The target was a calpain catalytic domain-containing protein from Spiruromorpha.

Target sequence: MLDLTRIPVPKDFADGIWQFVLNETVEYLAKYSNLRFFSGAIYDQDGDGVRDSDEIIRKSNPSHLFFVLMWCENNVLISHTLCKDVIFIPYILPVKGRNLNCLKSSEYLYDNTARMRDIELLTGMEFFTNRSIWSDVEAIQLRTLLPERKRHRDDDI

Starting minibinder sequence: MSFSIFDSGKYELLLLGLGEDNSEEVKKLKEEVEKAKSYKEAHLITIQFQLKVIKEESKKDGPYAPHYLFFVNEKKKSN

Backbone model:
Amino acid sequence: MLDLTRIPVPKDFADGIWQFVLNETVEYLAKYSNLRFFSGAIYDQDGDGVRDSDEIIRKSNPSHLFFVLMWCENNVLISHTLCKDVIFIPYILPVKGRNLNCLKSSEYLYDNTARMRDIELLTGMEFFTNRSIWSDVEAIQLRTLLPERKRHRDDDI
Amino acid sequence: MSFSIFDSGKYELLLLGLGEDNSEEVKKLKEEVEKAKSYKEAHLITIQFQLKVIKEESKKDGPYAPHYLFFVNEKKKSN
Repeated sequence: MLDLTRIPVPKDFADGIWQFVLNETVEYLAKYSNLRFFSGAIYDQDGDGVRDSDEIIRKSNPSHLFFVLMWCENNVLISHTLCKDVIFIPYILPVKGRNLNCLKSSEYLYDNTARMRDIELLTGMEFFTNRSIWSDVEAIQLRTLLPERKRHRDDDI
Repeated sequence: MSFSIFDSGKYELLLLGLGEDNSEEVKKLKEEVEKAKSYKEAHLITIQFQLKVIKEESKKDGPYAPHYLFFVNEKKKSN
């Protein structure tokens, strides 16, 4: 039986970087009132940057997990419509390989930041689709934004 | 997917797009998320659940642990 909501990942990944991400997100939720956390599976076994076929997905485990931290700049809520300005940081983490050496987890995460467009191509999801909030141009700009990487930053995530 | 920051006091656990999960643990999780009073509380519920699963699975044999795919979203009023 295929349980698509419970997706197996290597225990080294789960106990390592993924547990670090979850624990850090718990700490950030204490600091930021409007933080959102999204995560999901990526099936890109051949590394071409495009979602694998449904047949391959049914036969395999995910090659990566993604997660996105998203919040409202300055914690400003404006009526029922929206966050005044949205900030987000997407990540795409391979489930195998070098993440087993997670002594410097924050630096590892900086090396694995992504664009929302990368996630869209790998999953088939669409982001920023509400046109009462974002014009077509704004949505494209948000989807293609690559968060700035800063070497020597003390901030995690 | 659209992004909205509005706290209506009701939240919905969205499983990432692959099918219904009818297990009792997920049903209970959905109920707890729906009772949450803020996005913070709703997200903490889902994250604590995944942390618990990781801890429990680390005690079992085998090389893999389950990961639950969810989003927390604001529930659209249907009344």

All structures and effects on binding described here were computed, and none was tested by experiment.

The first change, G62I, was predicted to weaken binding greatly. In the starting binder, Gly62 lay in a loop and hydrogen-bonded through its backbone to target Lys11. With isoleucine there, the complex could not be modelled reliably. Glycine allows backbone angles that a β-branched residue resists, so the loop may have needed that freedom. The starting design remained the running best.

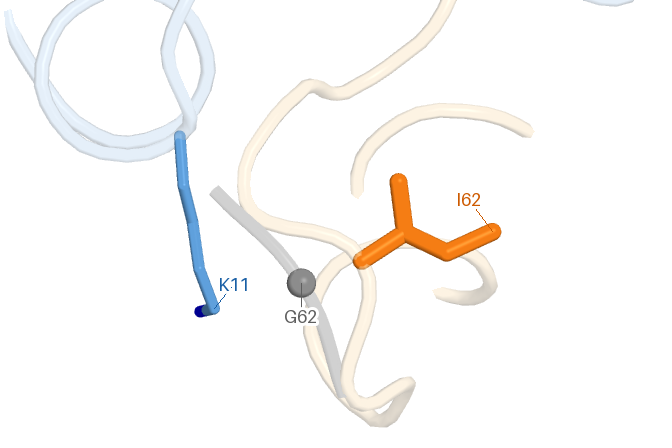
G62I beside target Lys11, with the old side chain in gray, the new one in orange and the target in blue. In every panel, a dashed line is a polar contact in that particular model; a bond that most other predictions lack is treated as absent in the text.

With F3E/K40I, predicted affinity fell. Phe3, on the binder's first strand, had rested against target Arg36, Met70 and Val86, whereas glutamate found no stable partner. In the binder's second helix, Ile40 kept the lysine's contact with target Leu29 and added Ser33. Lost aromatic packing was a plausible cause, although the changes were not tested separately.

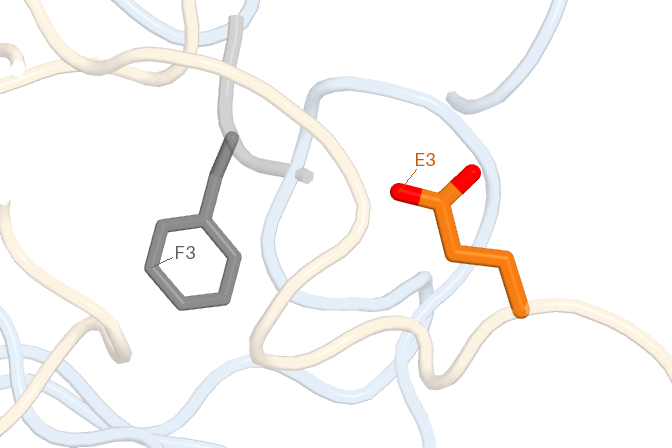
F3E, with the old binder laid onto the new pose and no target residue near enough to draw.

L51F/P63R was predicted to be very harmful. Binder Leu51 had touched target Leu22 from the second helix, and binder Pro63 had made a main-chain hydrogen bond with target Lys11 from a loop. No dependable pose emerged for the variant. Crowding by the larger ring or loss of proline's rigidity could each have been responsible.

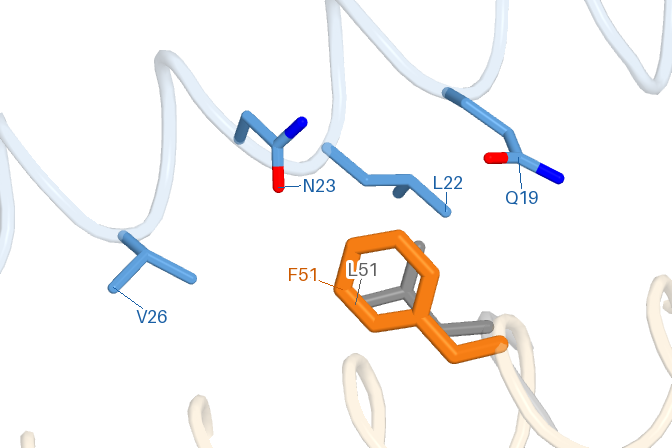
L51F among target Gln19, Leu22, Asn23 and Val26.

K60M lowered predicted affinity. Lysine and methionine at this binder loop position made the same backbone hydrogen bond to target Lys11, and elsewhere binder Phe6 gained contact with target Leu82. The contacts did not explain the decline.

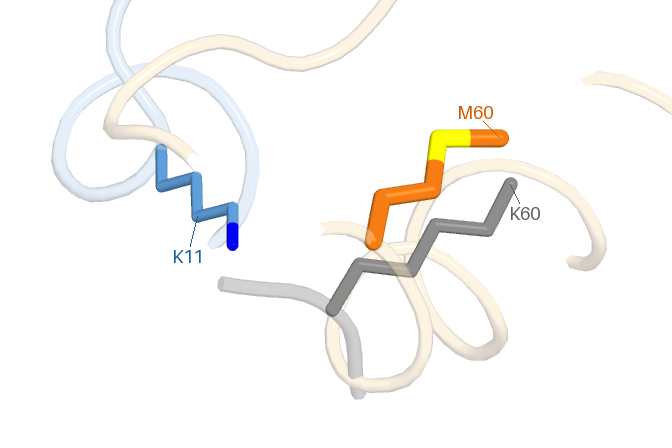
K60M next to target Lys11.

H67L was predicted to strengthen binding. His67, on the binder's third strand, had paired its backbone with target Ile7, lain against Val9 and Trp18, and hydrogen-bonded to that tryptophan. Leucine preserved the pairing and the Val9 contact, while binder Leu69 took up packing against target Trp18. This largely nonpolar patch seemed to suit leucine's shape and hydrophobicity well enough to offset the lost hydrogen bond. The design became the running best.

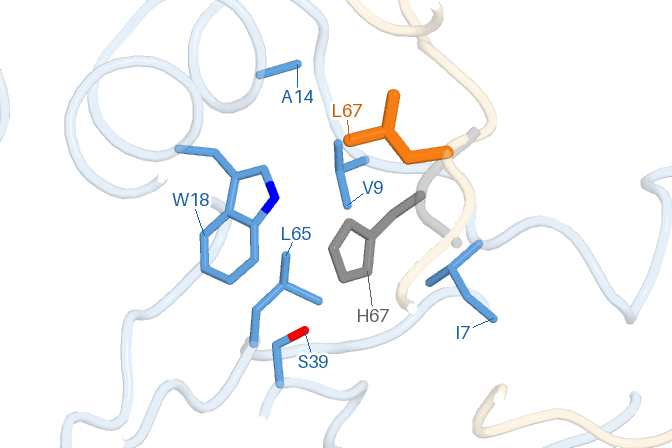
H67L with target Ile7, Val9, Trp18 and their neighbours.

On that background, M1L/L69K caused a steep fall in predicted affinity. Binder Met1 had touched target Tyr43 and Arg51, and the binder's loop residue Leu69 had nestled among target Ile7, Trp18, Gly40, Ala41 and Leu65. The variant could not be placed on the target with confidence. A charge in such nonpolar surroundings would probably be costly, but the change at position 1 may also have contributed.

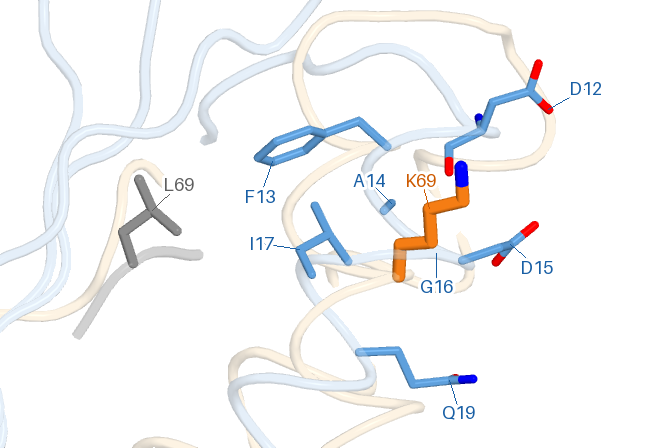
L69K, with the variant laid onto the earlier design's pose, near target Asp12, Phe13, Asp15 and Ile17.

S2I/Y64E left predicted affinity essentially unchanged. Binder Ser2 had lacked a consistent partner, and isoleucine reached target Met125. On the binder's third strand, Tyr64 had covered target Pro8, Val9 and Pro10, whereas glutamate hydrogen-bonded to target Asn61. A gain and a loss may have cancelled, or both may have mattered little. Neither change was kept.

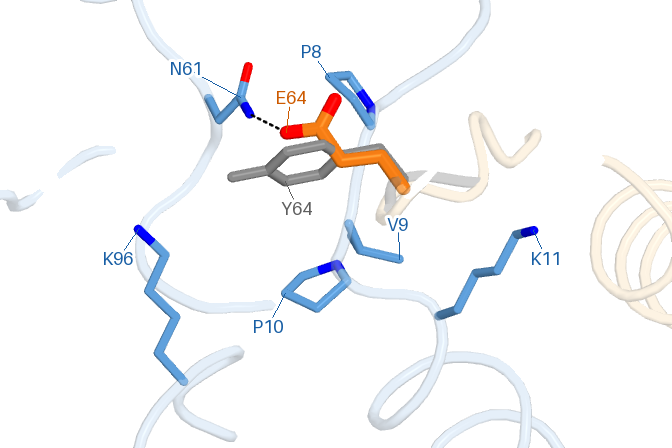
Y64E with target Pro8, Val9, Pro10 and Asn61.

E74P was predicted to be harmless, though of no benefit. Glu74, on the binder's fourth strand, had formed a salt bridge with target Arg36 and a hydrogen bond with His80, and proline maintained neither. Binder Ile5 meanwhile gained packing against target Arg36 and Met70, which may have compensated. The running best still carried H67L alone.

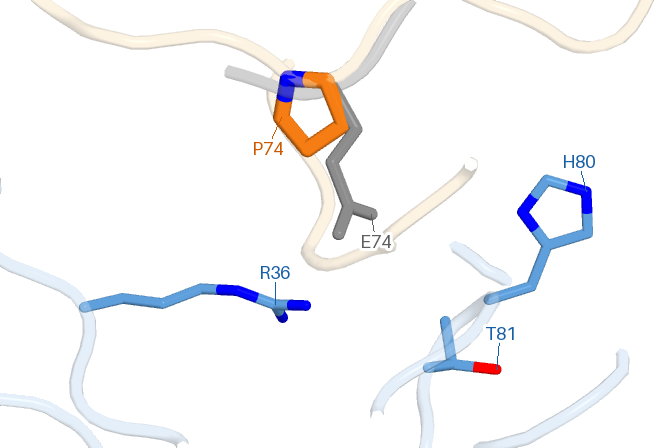
E74P near target Arg36, His80 and Thr81.

With H43Q/N73E, predicted affinity rose sharply. His43, in the binder's second helix, had packed against target Leu29 and Phe37 and hydrogen-bonded to the Phe37 backbone. Glutamine retained these interactions and also bonded to the backbone of target Leu35. On the binder's fourth strand, Asn73 had made no lasting contact, whereas glutamate formed a salt bridge with target Arg36.

A flexible amide that both donates and accepts hydrogen bonds suits an exposed main chain, and a carboxylate complements the adjoining arginine. Either or both could have produced the gain, as could new packing of binder Leu16 against target Thr123 and Met125. H43Q/H67L/N73E became the running best.

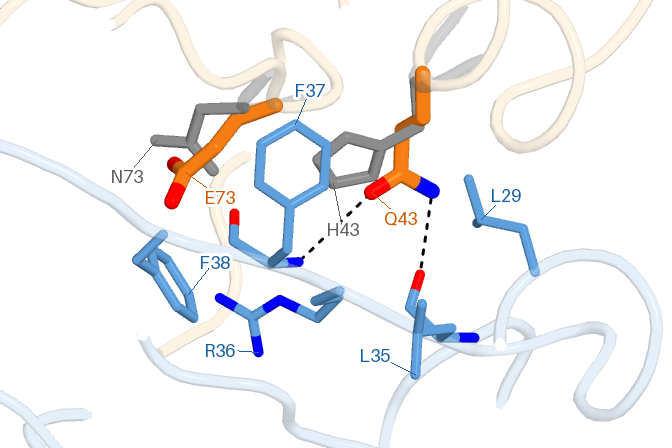
H43Q/N73E with target Leu29, Leu35, Arg36, Phe37 and Phe38.

Adding D61I was predicted to weaken binding. Both aspartate and isoleucine at this binder loop position only grazed target Lys11. The binder shifted, however, and its Met1 and Leu16 lost contact with target Arg51 and Thr123, respectively. The local contacts offered no explanation, though isoleucine may have altered the loop's preferred shape.

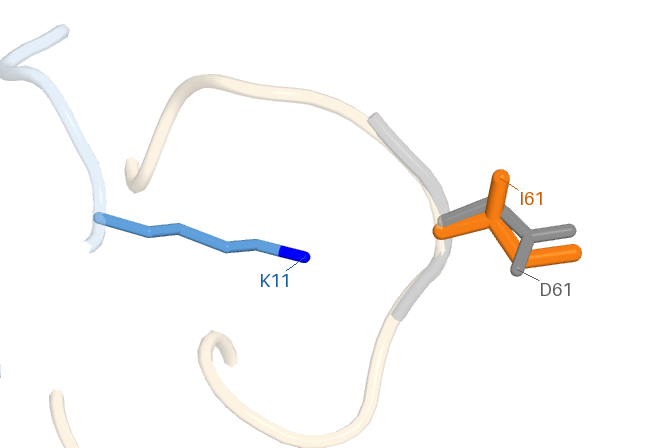
D61I beside target Lys11.

S58A reduced predicted affinity. Ser58, in the binder's second helix, had hydrogen-bonded to target Asp15, while alanine merely brushed Asp15 and Lys11. Because the change removed only a hydroxyl group, that bond was the likeliest loss to matter, although contacts near the binder's N-terminus also rearranged.

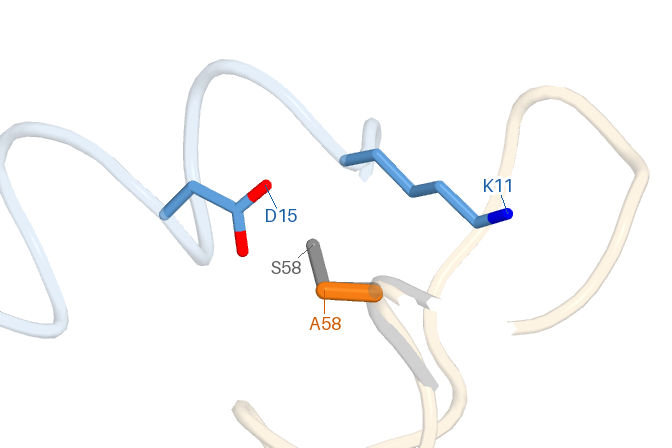
S58A with target Lys11 and Asp15.

M1Y was predicted to be harmful. In the running best, binder Met1 lay against target Arg51 and Thr123. Tyrosine instead met target Met125 and made a main-chain hydrogen bond with Glu126. The pose moved, and the salt bridge between binder Glu25 and target Arg6 disappeared, suggesting that the new contacts came at a cost elsewhere.

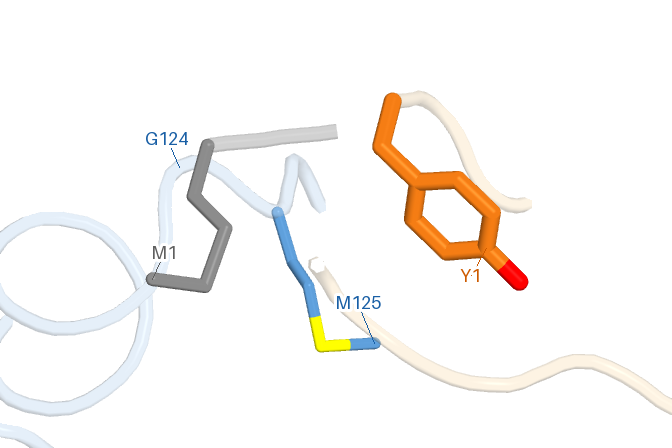
M1Y near target Gly124 and Met125, with the old binder laid onto the new pose.

Under L69M, predicted affinity declined. Methionine in this binder loop still reached target Ile7, Trp18, Gly40 and Leu65, but it lacked leucine's contact with Ala41 and its backbone hydrogen bond to Ser39. Hydrophobicity alone therefore appeared insufficient, and the branched leucine probably fitted the site more closely than the linear methionine.

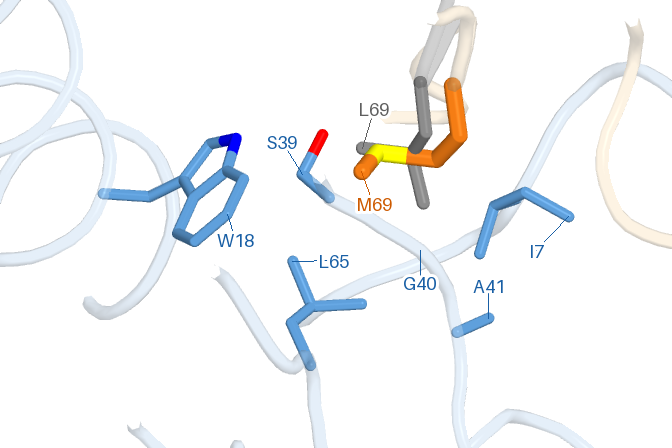
L69M among target Ile7, Trp18, Ser39, Gly40, Ala41 and Leu65.

The M1Q design was predicted to bind more weakly than the running best. Glutamine at the binder's N-terminus gave up methionine's packing against target Arg51 and Thr123 and only skimmed Asn130 and Ile133 in a displaced pose. As with tyrosine, leaving the methionine's site coincided with movement of the binder, so that flexible, nonpolar side chain may have helped to position it.

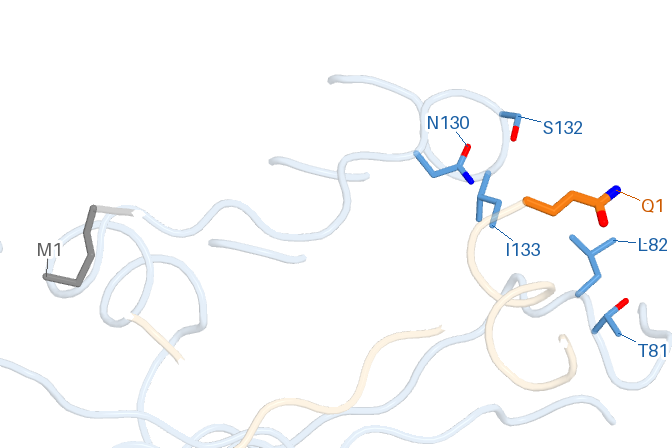
M1Q near target Asn130, Ser132 and Ile133, with the old binder laid onto the new pose.

M1E/L69D lowered predicted affinity. Binder Glu1 left the methionine's site and made only glancing contact with target Met125 and Glu126. Binder Asp69 still touched target Ile7 and Gly40 and hydrogen-bonded to the Ala41 backbone, but it lost Trp18 and Leu65, and the pose shifted. The new bond apparently did not repay the lost packing, though the cost could not be assigned to either change alone.

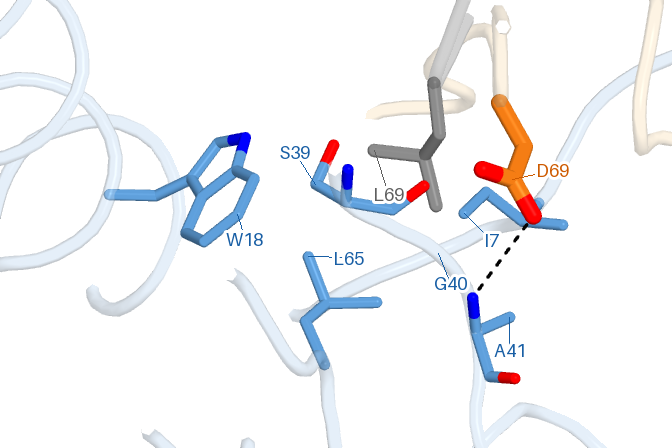
L69D with target Ile7, Trp18, Gly40, Ala41 and Leu65.

E57W was predicted to weaken binding severely. Glu57, in the binder's second helix, had formed a salt bridge with target Arg6. Tryptophan made a backbone hydrogen bond to target Lys11 instead, and the neighbouring binder Ser58 lost its bond to target Asp15. The bulky, neutral ring seemed both to remove a charge pair and to disturb the polar contact beside it.

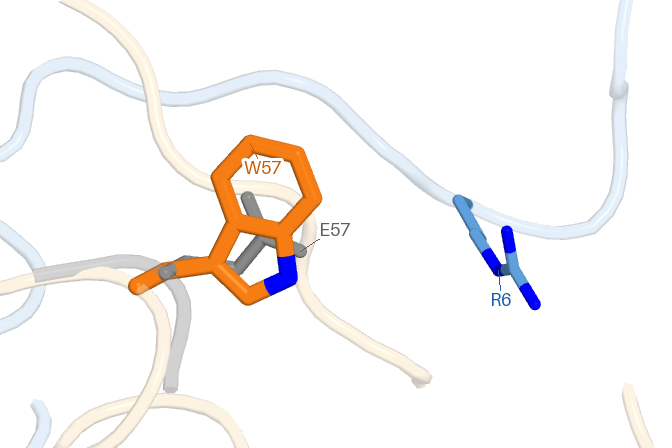
E57W beside target Arg6.

For L16W/Y39V, predicted affinity fell. On the binder's second strand, Trp16 kept leucine's contacts with target Phe66, Thr123 and Met125, extended to Gly40 and Ala41, and hydrogen-bonded to the Ala41 backbone. In the binder's second helix, Val39 retained tyrosine's contact with target Arg36 but no longer reached Thr81. The smaller side chain may have cost more than the larger one gained, or the tryptophan itself may have fitted poorly.

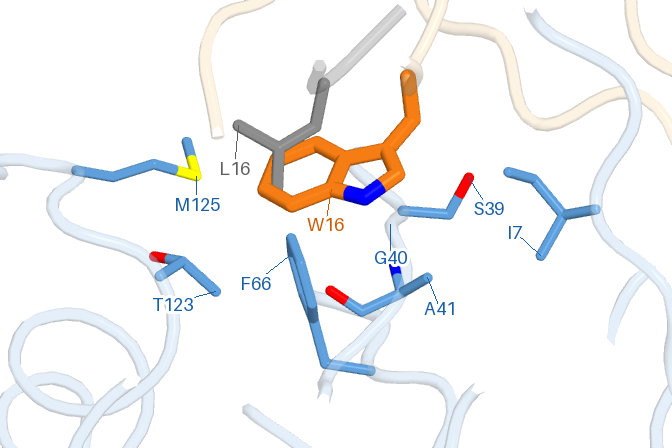
L16W with target Gly40, Ala41, Phe66, Thr123 and Met125.

S58R was predicted to be harmful. Arginine replaced the binder serine's hydrogen bond to target Asp15 with a salt bridge and packing, and also bonded to target Gln19. Elsewhere, binder Met1, Leu15 and Leu16 lost contact with target Arg51, Thr5 and Thr123, respectively. Taken with S58A, this suggested that the position favored a side chain both small and polar.

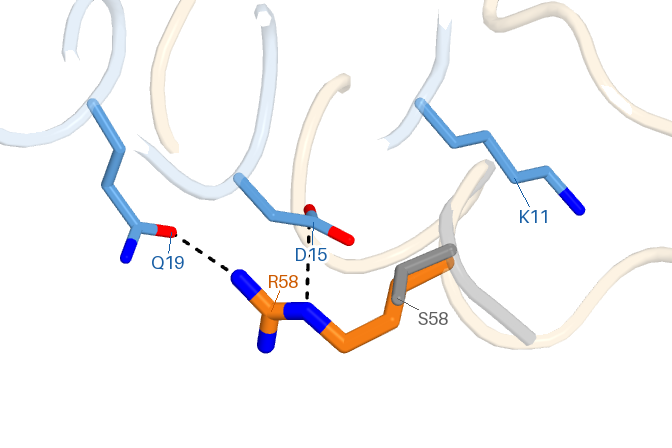
S58R near target Lys11, Asp15 and Gln19.

L67I was predicted to weaken binding. Like leucine, isoleucine on the binder's third strand paired with the backbone of target Ile7 and touched Val9. The pose nevertheless moved, and binder Gln43 and Phe3 lost their packing against target Phe37 and Met125, respectively. Branching closer to the backbone may have changed how the strand was seated.

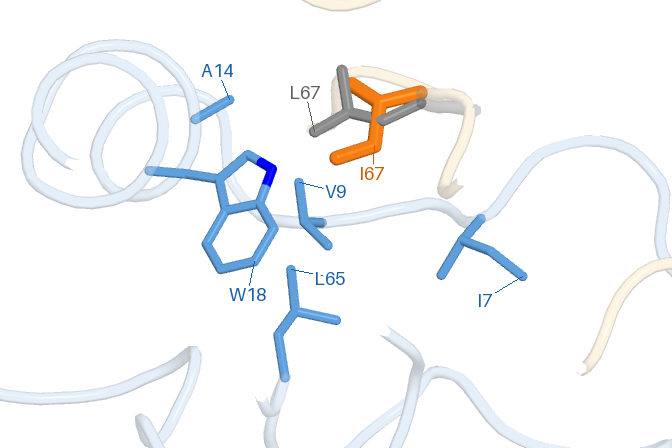
L67I among target Ile7, Val9, Ala14, Trp18 and Leu65.

The best design overall was H43Q/H67L/N73E, which had a confidently modelled interface and was predicted to bind far more strongly than the starting binder.

Final sequence: MSFSIFDSGKYELLLLGLGEDNSEEVKKLKEEVEKAKSYKEAQLITIQFQLKVIKEESKKDGPYAPLYLFFVEEKKKSN

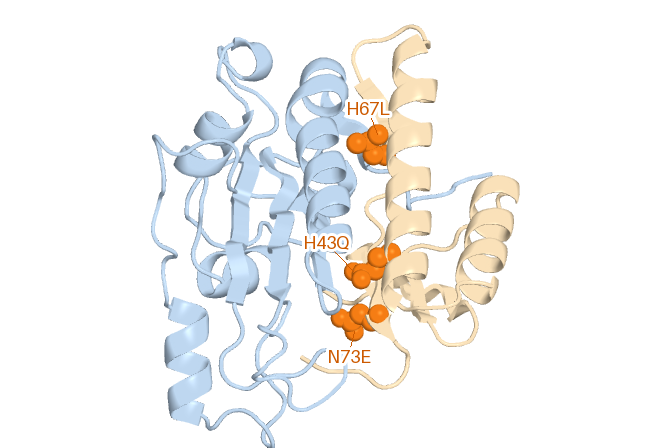
The whole final complex, with the target in pale blue, the binder in pale orange and the side chains that differ from the start as orange spheres.

The predictions favored a binder whose third strand paired with the target's backbone, through binder Ala65 and Leu67 against target Val9 and Ile7. Leucine was preferred to histidine or isoleucine at binder position 67, and to methionine at position 69, beside target Trp18. The binder's second helix laid nonpolar Leu44, Ile47 and Leu51 along the surface formed by target Leu22, Val26 and Leu29, while binder Met1 and Leu16 packed near target Thr123.

Around this packing, the predictions favored closely matched polar groups. Binder Gln43 and Glu73, which were tested only together, engaged the target's backbone at Leu35 and Phe37 and the charge of Arg36. An acidic residue at binder position 57 suited target Arg6, and a small hydroxyl side chain at position 58 suited target Asp15.

The predictions argued against isoleucine at binder loop positions 61 and 62, bulky residues at 57 and 58, and replacement of Met1 or Lys60. Less certainly, because the evidence came from paired changes, they also argued against charges at binder positions 3 and 69. Extra local contacts did not reliably raise predicted affinity when others were lost across the interface.